Researcher: The target is a DSBA-like thioredoxin domain-containing protein from Anaeromyxobacter.

Target sequence: MSPHFRHAQPVALVLYEDPLSPWCLVAERRILTALEDVEGAFGALQLEPYPTRLEPRAMTKSERRALARAARKAAREPEAAAVTDDLWLSPDPPLTSIPALTALAAARLQGPSREAALRHAIREASLVRGLNVARTDVLLELAERAGLDLHRFAGALAAPATERRVREVHESAFDKGIRGAPALVIGDEWLVAGPRSVDEYRTVLRRYASARLGLAPLKTLH

Starting minibinder sequence: MLTVDEAKELFLKIVRESGVKFDEDIAENMFLQAYNQIPEDEKDAFVESIAQEYIAYRRGEYPLK

Computed backbone of the complex, before any changes:
């Protein structure tokens, strides 16, 4: 066994994502599948917020139809088969991703297991059932069902510092060249923008691992 | 000033002309995310740059700034 795998710091993997995006769900699942085939080099996939809808504003019919089409297209994929277009056809769609992302930041204060449970609940409520997860009452109900301490969650959700942290992460990502979610950052060096196939994720992860070992010079990766 | 639909069609035209393989619905979604982050009075100037960034990603260029 190589000494590098016993003692080397694993390669950081960060997926910038928004639970309102079905393609972020697809991307997460495909990256996890690709990681099963790439031995030893990578840390756990970390998820960080990137709002696909930043400031609340009215949506045109064209924008709503495009979001509904994206949901239906994602639902053709095995990773997102339960997804519907109900959210974007509802009379009360979420106008901003910020409340749902703030809720995930609040849940993170109770540990990664609670954050993951709330992410699952938010995705099911919004992407499958079409509920408006920008509403505080919806987020409180989902947090309770996900097993969060509701008193701590409600306090953190209302705290301006929690939303400010989400916005700071987004601003830092934007400054690095990230223009939308999903976006995978490998080793703080490579940006894979947009959803990709499992095979594409395998290829880029293997290329990064090879380049870290000096097998493929970075200047050939334009 | 271009409408959002005109800007989207210009983006797609540029990407098609580059010859890269892409899914038009996925590209449209990524375009709208990028475009909606640009200040309103700057949006027309950025359509080509958004397109060139997308083309680079489709060609397998993965630099982080």

Modeller: All structures and binding changes here are computed predictions, not measurements.

Researcher: The first step is p.Asn36Glu, in the binder's second helix. How does it fare?

Modeller: It ranks lower than the starting design, which remains the parent. Asn36 only grazes the target's Arg57 and Glu63, whereas Glu36 forms a hydrogen bond to the backbone of target Leu54. That bond may not repay the cost of bringing a negative charge into the interface near Glu63.

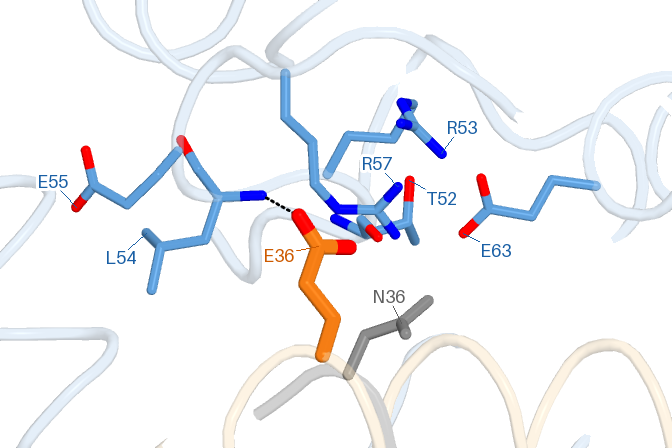
The site of p.Asn36Glu, with the old side chain in gray, the new one in orange and target residues, including Leu54, Arg57 and Glu63, in blue. Each close-up shows one of several predicted models, with close polar atoms joined by dashes; the discussion ignores those that don't recur across predictions.

Researcher: What about p.Ala34Thr, in the same helix?

Modeller: Predicted affinity is lower, so alanine stays. Ala34 makes a backbone-to-backbone hydrogen bond with target Arg179. Threonine also bonds to that residue's backbone and rests against it, so the contacts don't explain the drop. One possibility is that a beta-branched side chain suits this helical position less well than alanine.

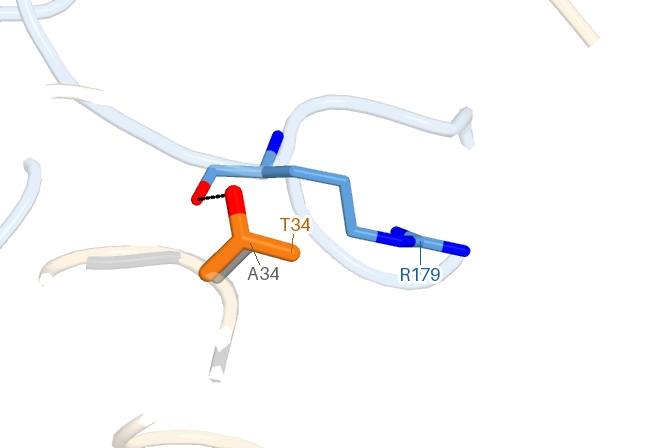
The mutation p.Ala34Thr beside target Arg179.

Researcher: And p.Ala34Trp/p.Gln37Arg, both in the second helix?

Modeller: The pair comes out behind in the prediction and is dropped. Trp34 lies against target Arg179 but lacks alanine's backbone bond. Gln37 hydrogen-bonds to the target's Tyr50, His170 and Arg179 backbone, and touches Phe174. Arg37 retains His170 and Phe174 and reaches the backbone of target Pro51, but gives up Tyr50 and Arg179. Binder Lys65 also gains a contact with target Gly177. Losing the bonds to the Arg179 loop is a plausible cost, though the two mutations' shares can't be separated.

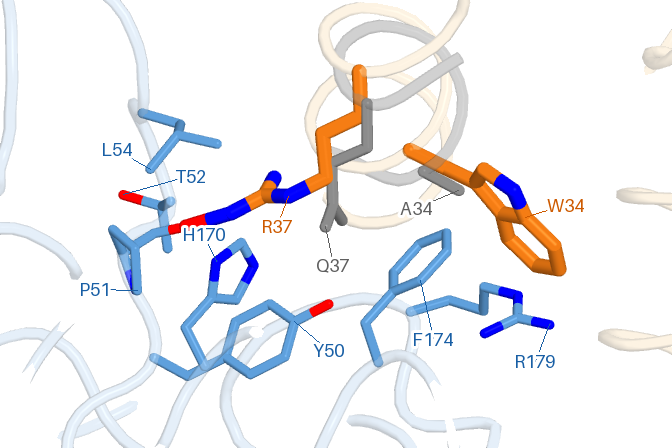
The mutations p.Ala34Trp/p.Gln37Arg, with target residues including Tyr50, Pro51, His170, Phe174 and Arg179.

Researcher: What does p.Arg58Met do in the third helix?

Modeller: It ranks higher and becomes the parent. Arg58 forms a salt bridge with target Glu200, but also sits near the positive charge of target Arg196. Neutral methionine gives up the bridge and only brushes Arg196. With so little new contact, the likely benefit is relief from repulsion between the arginines.

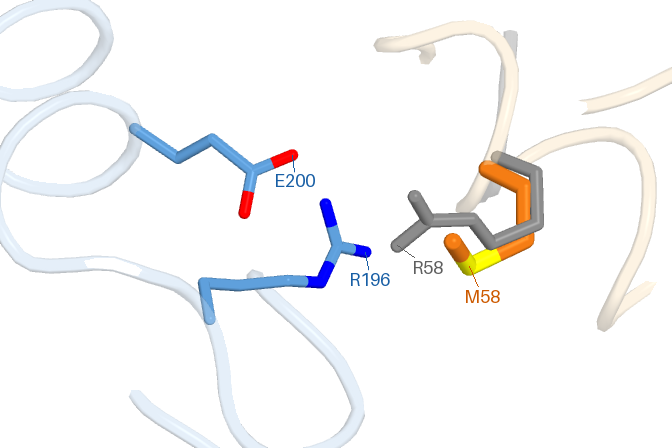
The mutation p.Arg58Met with target Arg196 and Glu200.

Researcher: Back in the second helix, how does p.Gln33Tyr compare?

Modeller: Its predicted affinity is far lower, and the parent stands. Gln33 fits against the target's Thr52 and Gly180 and hydrogen-bonds to the backbone of Ala181. Tyrosine instead meets target Leu54, His170 and Phe174, and the binder shifts. Binder Met30 loses target Ala181 and Gly194, and binder Ala34 loses its backbone bond to Arg179. In exchange, binder Glu53 forms a salt bridge with target Arg179, and binder Tyr57 meets Ile178 and Arg179. The ring seems unable to fit where the slimmer amide sits.

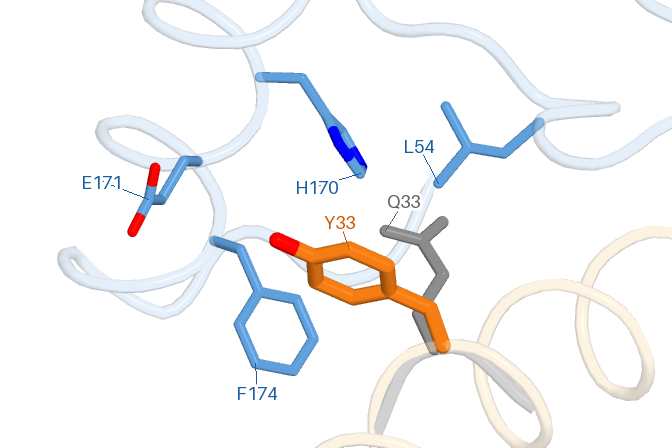
The mutation p.Gln33Tyr, with the old binder laid onto the new pose, near target Leu54, His170, Glu171 and Phe174.

Researcher: What happens with p.Asp25Glu/p.Gln33Leu, also in that helix?

Modeller: This variant ranks far lower and is set aside. In the parent, Asp25 pairs with target Arg69 and touches Lys73, while Gln33 bonds to the target's Ala181 backbone. The variant can't be placed reliably on the target, so its contacts are unknown. Leucine's side chain cannot make glutamine's hydrogen bond, which would fit the tyrosine result, but Glu25 may contribute too.

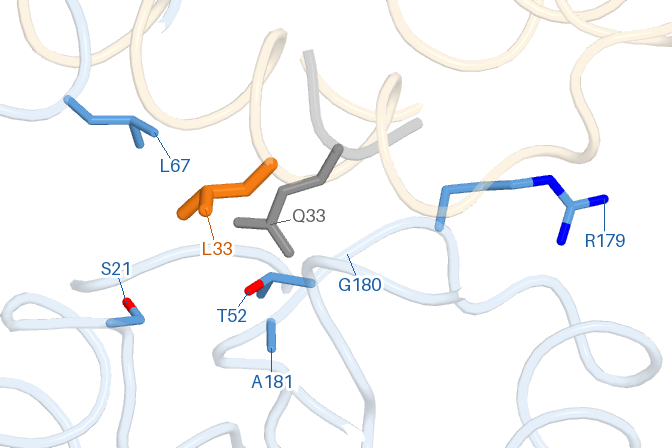
The site of p.Gln33Leu, with target residues including Thr52, Gly180 and Ala181.

Researcher: How about p.Asn36Phe/p.Ile50Phe, in the second and third helices?

Modeller: Together they come out ahead in the prediction, and both are carried forward. Phe36 lies against target Arg57, which asparagine hardly reaches. Ile50 has no consistent target contact, whereas Phe50 rests on target Arg179. The backbone of binder Tyr57 loses its hydrogen bond to target Arg196. Aromatic rings can interact favorably with arginine's flat, charged end, which may explain the gain, but this step isolates neither mutation.

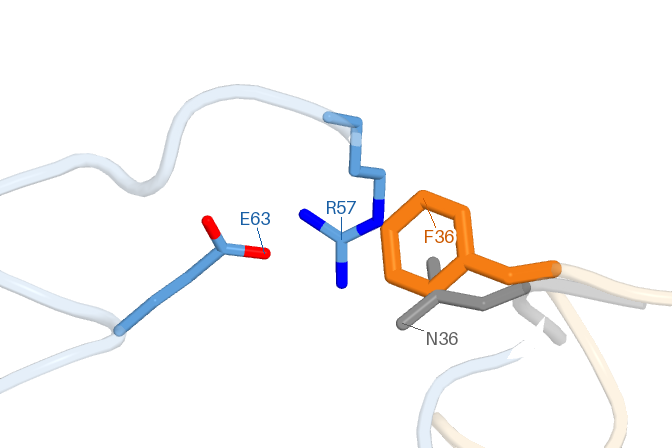
The mutation p.Asn36Phe with target Arg57 and Glu63.

Researcher: What follows from p.Tyr57Asn, in the third helix?

Modeller: Predicted affinity is higher, making this the new parent. Tyr57 leans on Leu191 and Ala193 in a target strand. Asn57 stays against Ala193, hydrogen-bonds to the backbone of both residues, and bonds to target Arg196 as well. Nearby, binder Met58 settles against Arg196, and the backbone of binder Gly60 bonds to target Arg207. The strand's exposed backbone appears better served by a short amide, which can both donate and accept hydrogen bonds, than by a bulky ring.

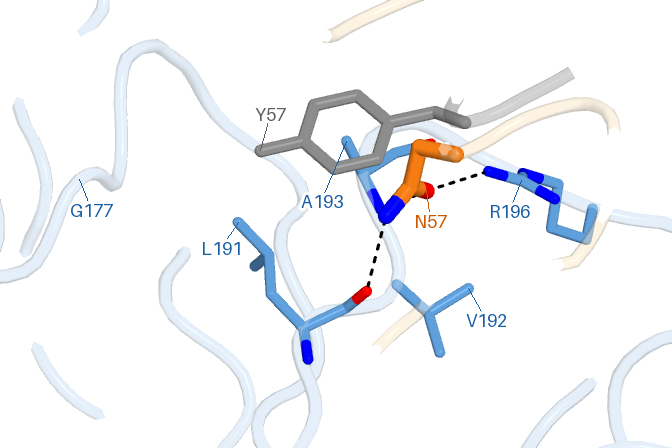
The mutation p.Tyr57Asn, with target residues including Leu191, Ala193 and Arg196.

Researcher: And p.Asp25His, early in the second helix?

Modeller: The ranking is about the same, and the parent keeps aspartate. Asp25 forms salt bridges with the target's Arg69 and Lys73, while histidine simply rests against Arg69. Those bridges may bring little net benefit, as often happens when water competes for the charges, or the new contact may offset their loss.

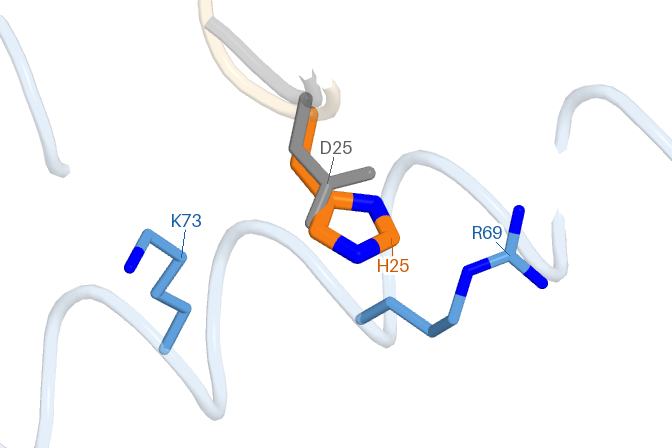
The mutation p.Asp25His beside target Arg69 and Lys73.

Researcher: Where does p.Tyr35His/p.Asn57Tyr land?

Modeller: It ranks lower than the parent and isn't kept. Binder position 35, in the second helix, has no lasting target contact with either side chain. Tyr57 touches target Leu191 and Ala193 without asparagine's hydrogen bonds. The binder also loses the contact of Met58 with target Arg196, the bond from Gly60 to target Arg207, and the packing of Tyr62 against target Leu191. The reversal at 57 probably explains much of this, given the earlier single mutation, though His35 could affect the binder's own fold.

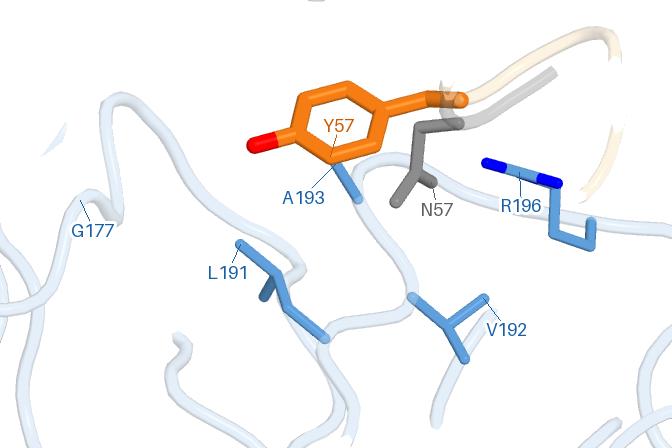
The mutation p.Asn57Tyr, with target residues including Leu191, Val192, Ala193 and Arg196.

Researcher: What about p.Phe36Asp/p.Asn57Tyr?

Modeller: That combination comes out behind in the prediction, leaving the parent unchanged. Asp36 replaces the ring's contact with target Arg57 by a salt bridge. Tyr57 touches target Ala193 but again lacks the hydrogen bonds. Binder Met58 and Tyr62 lose target Arg196 and Arg207 respectively, while binder Lys65 gains a backbone bond with target Lys176. Since tyrosine at 57 is already disfavored, this says little about Asp36 alone.

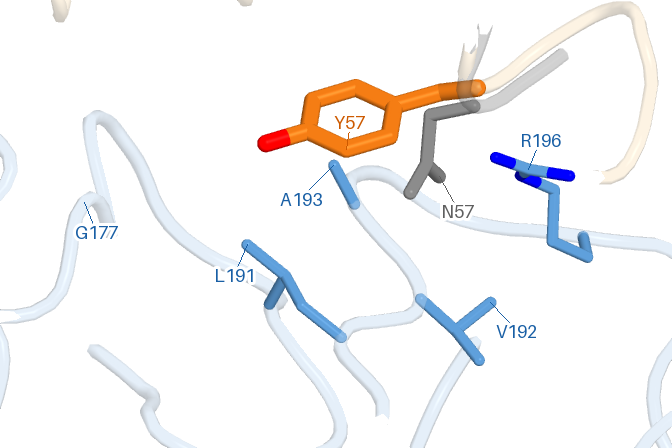
The site of p.Asn57Tyr, with target Gly177, Leu191, Val192, Ala193 and Arg196.

Researcher: How does p.Phe36Gln do on its own?

Modeller: Predicted affinity is essentially unchanged, so Phe36 stays. Glutamine trades the contact with target Arg57 for a hydrogen bond to the backbone of target Thr52. A ring therefore seems optional here. Phe50 may account for the earlier paired gain, or glutamine and phenylalanine may each help in different ways.

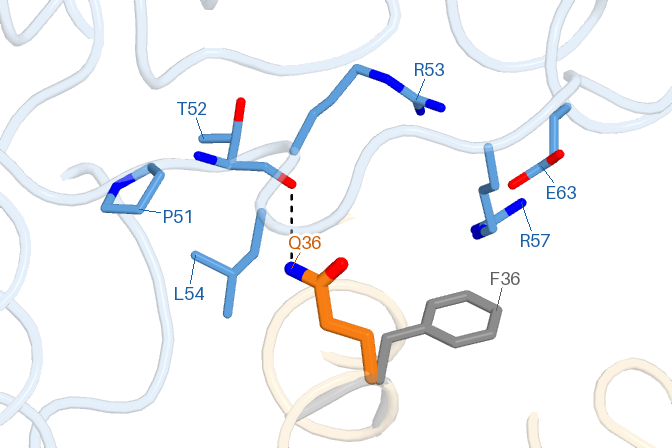
The mutation p.Phe36Gln, with target residues including Thr52, Leu54 and Arg57.

Researcher: In the binder's C-terminal loop, what does p.Leu64Ile change?

Modeller: It ranks about level with the parent, which retains leucine. Both residues share a backbone hydrogen bond with target Glu189 and nestle against Glu189 and Leu191. Isoleucine also reaches target Trp190, with no evident benefit. Either aliphatic shape appears to serve.

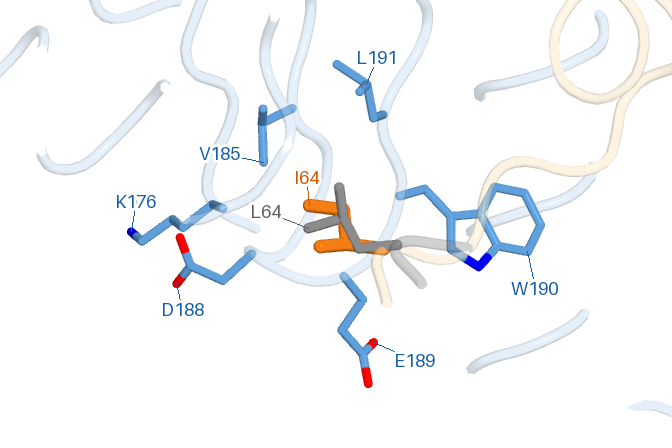
The mutation p.Leu64Ile, with target residues including Glu189, Trp190 and Leu191.

Researcher: And next door, p.Pro63Glu?

Modeller: The prediction is roughly a tie, and proline stays. Pro63 sits against target Trp190, whereas glutamate only skims Glu189 and Trp190. That suggests the proline contact contributes little.

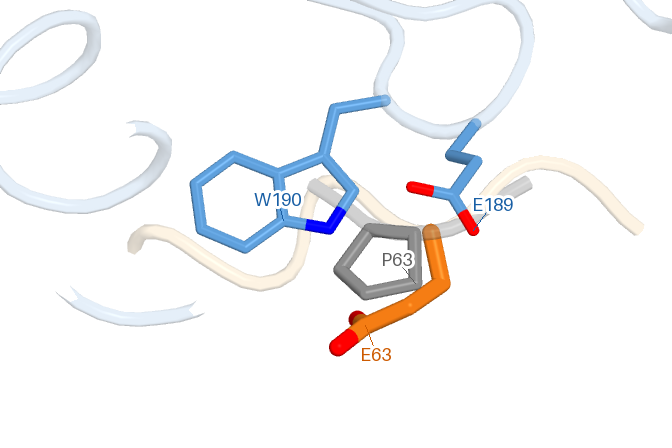
The mutation p.Pro63Glu beside target Glu189 and Trp190.

Researcher: What comes of p.Met30Val/p.Tyr62Arg, in the second helix and that same loop?

Modeller: Predicted affinity is far lower, and neither mutation is kept. Met30 reaches the target's Gly180, Ala181 and Gly194, while the shorter valine finds no stable partner. Tyr62 lies among target Trp190, Leu191, Val192, Val204 and Arg207, but Arg62 preserves only the backbone bond to Leu191.

The binder also shifts. Its Gln33 loses target Gly180, its Ala34 loses the bond to Arg179, and its Gln37 swaps a bond to Tyr50 for one to the Pro51 backbone. Binder Lys8 approaches the like charge of target Arg69, and the backbone of binder Asn57 gains a bond to target Arg196. Lost hydrophobic packing is a likely cause, but either mutation could dominate.

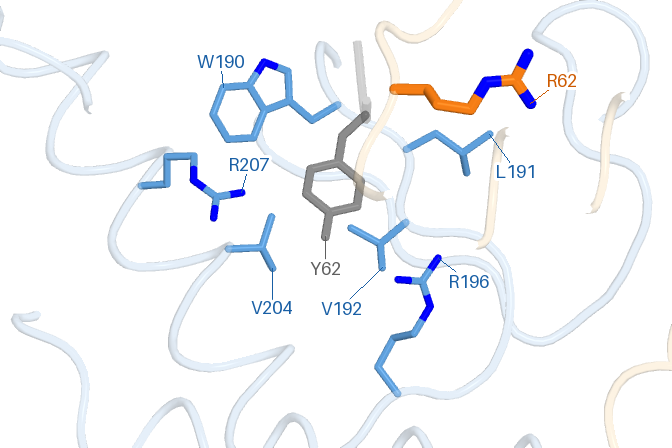
The mutation p.Tyr62Arg, with target residues including Trp190, Leu191, Val192, Val204 and Arg207.

Researcher: Which design ranks highest overall?

Modeller: The one carrying p.Asn36Phe/p.Ile50Phe/p.Tyr57Asn/p.Arg58Met. Its predicted affinity is far higher than the starting design's, and its interface is modelled with confidence.

Final sequence: MLTVDEAKELFLKIVRESGVKFDEDIAENMFLQAYFQIPEDEKDAFVESFAQEYIANMRGEYPLK

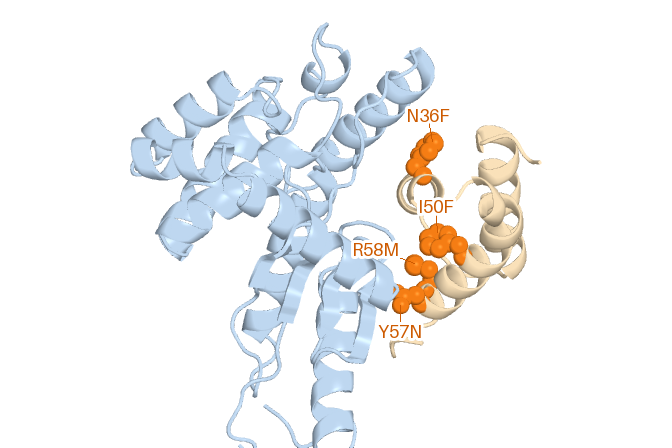
The whole final complex, with the target in pale blue, the binder in pale orange and the side chains that differ from the start as orange spheres.

Researcher: So what does this target want from a binder?

Modeller: The predictions favor amides that hydrogen-bond to its backbone: binder Gln33 at target Ala181, and binder Asn57 along target Leu191 and Ala193. Tyrosine is disfavored at both positions. They also favor a small alanine at binder position 34, and neutral methionine over arginine at 58, beside target Arg196.

Paired mutations give less direct support for the binder's Gln37 among target Tyr50, His170 and Arg179, a long hydrophobic Met30, and aromatic rings at 50 and 62, facing target Arg179 and the patch around Trp190 respectively. Binder positions 25, 63 and 64 tolerate the single substitutions tried, and 36 accepts phenylalanine or glutamine, though glutamate ranks below asparagine there.

The predictions argue against crowding the target's Arg179 to Ala181 loop, placing positive charge beside its Arg196, or stripping away the packing of binder Met30 and Tyr62 together.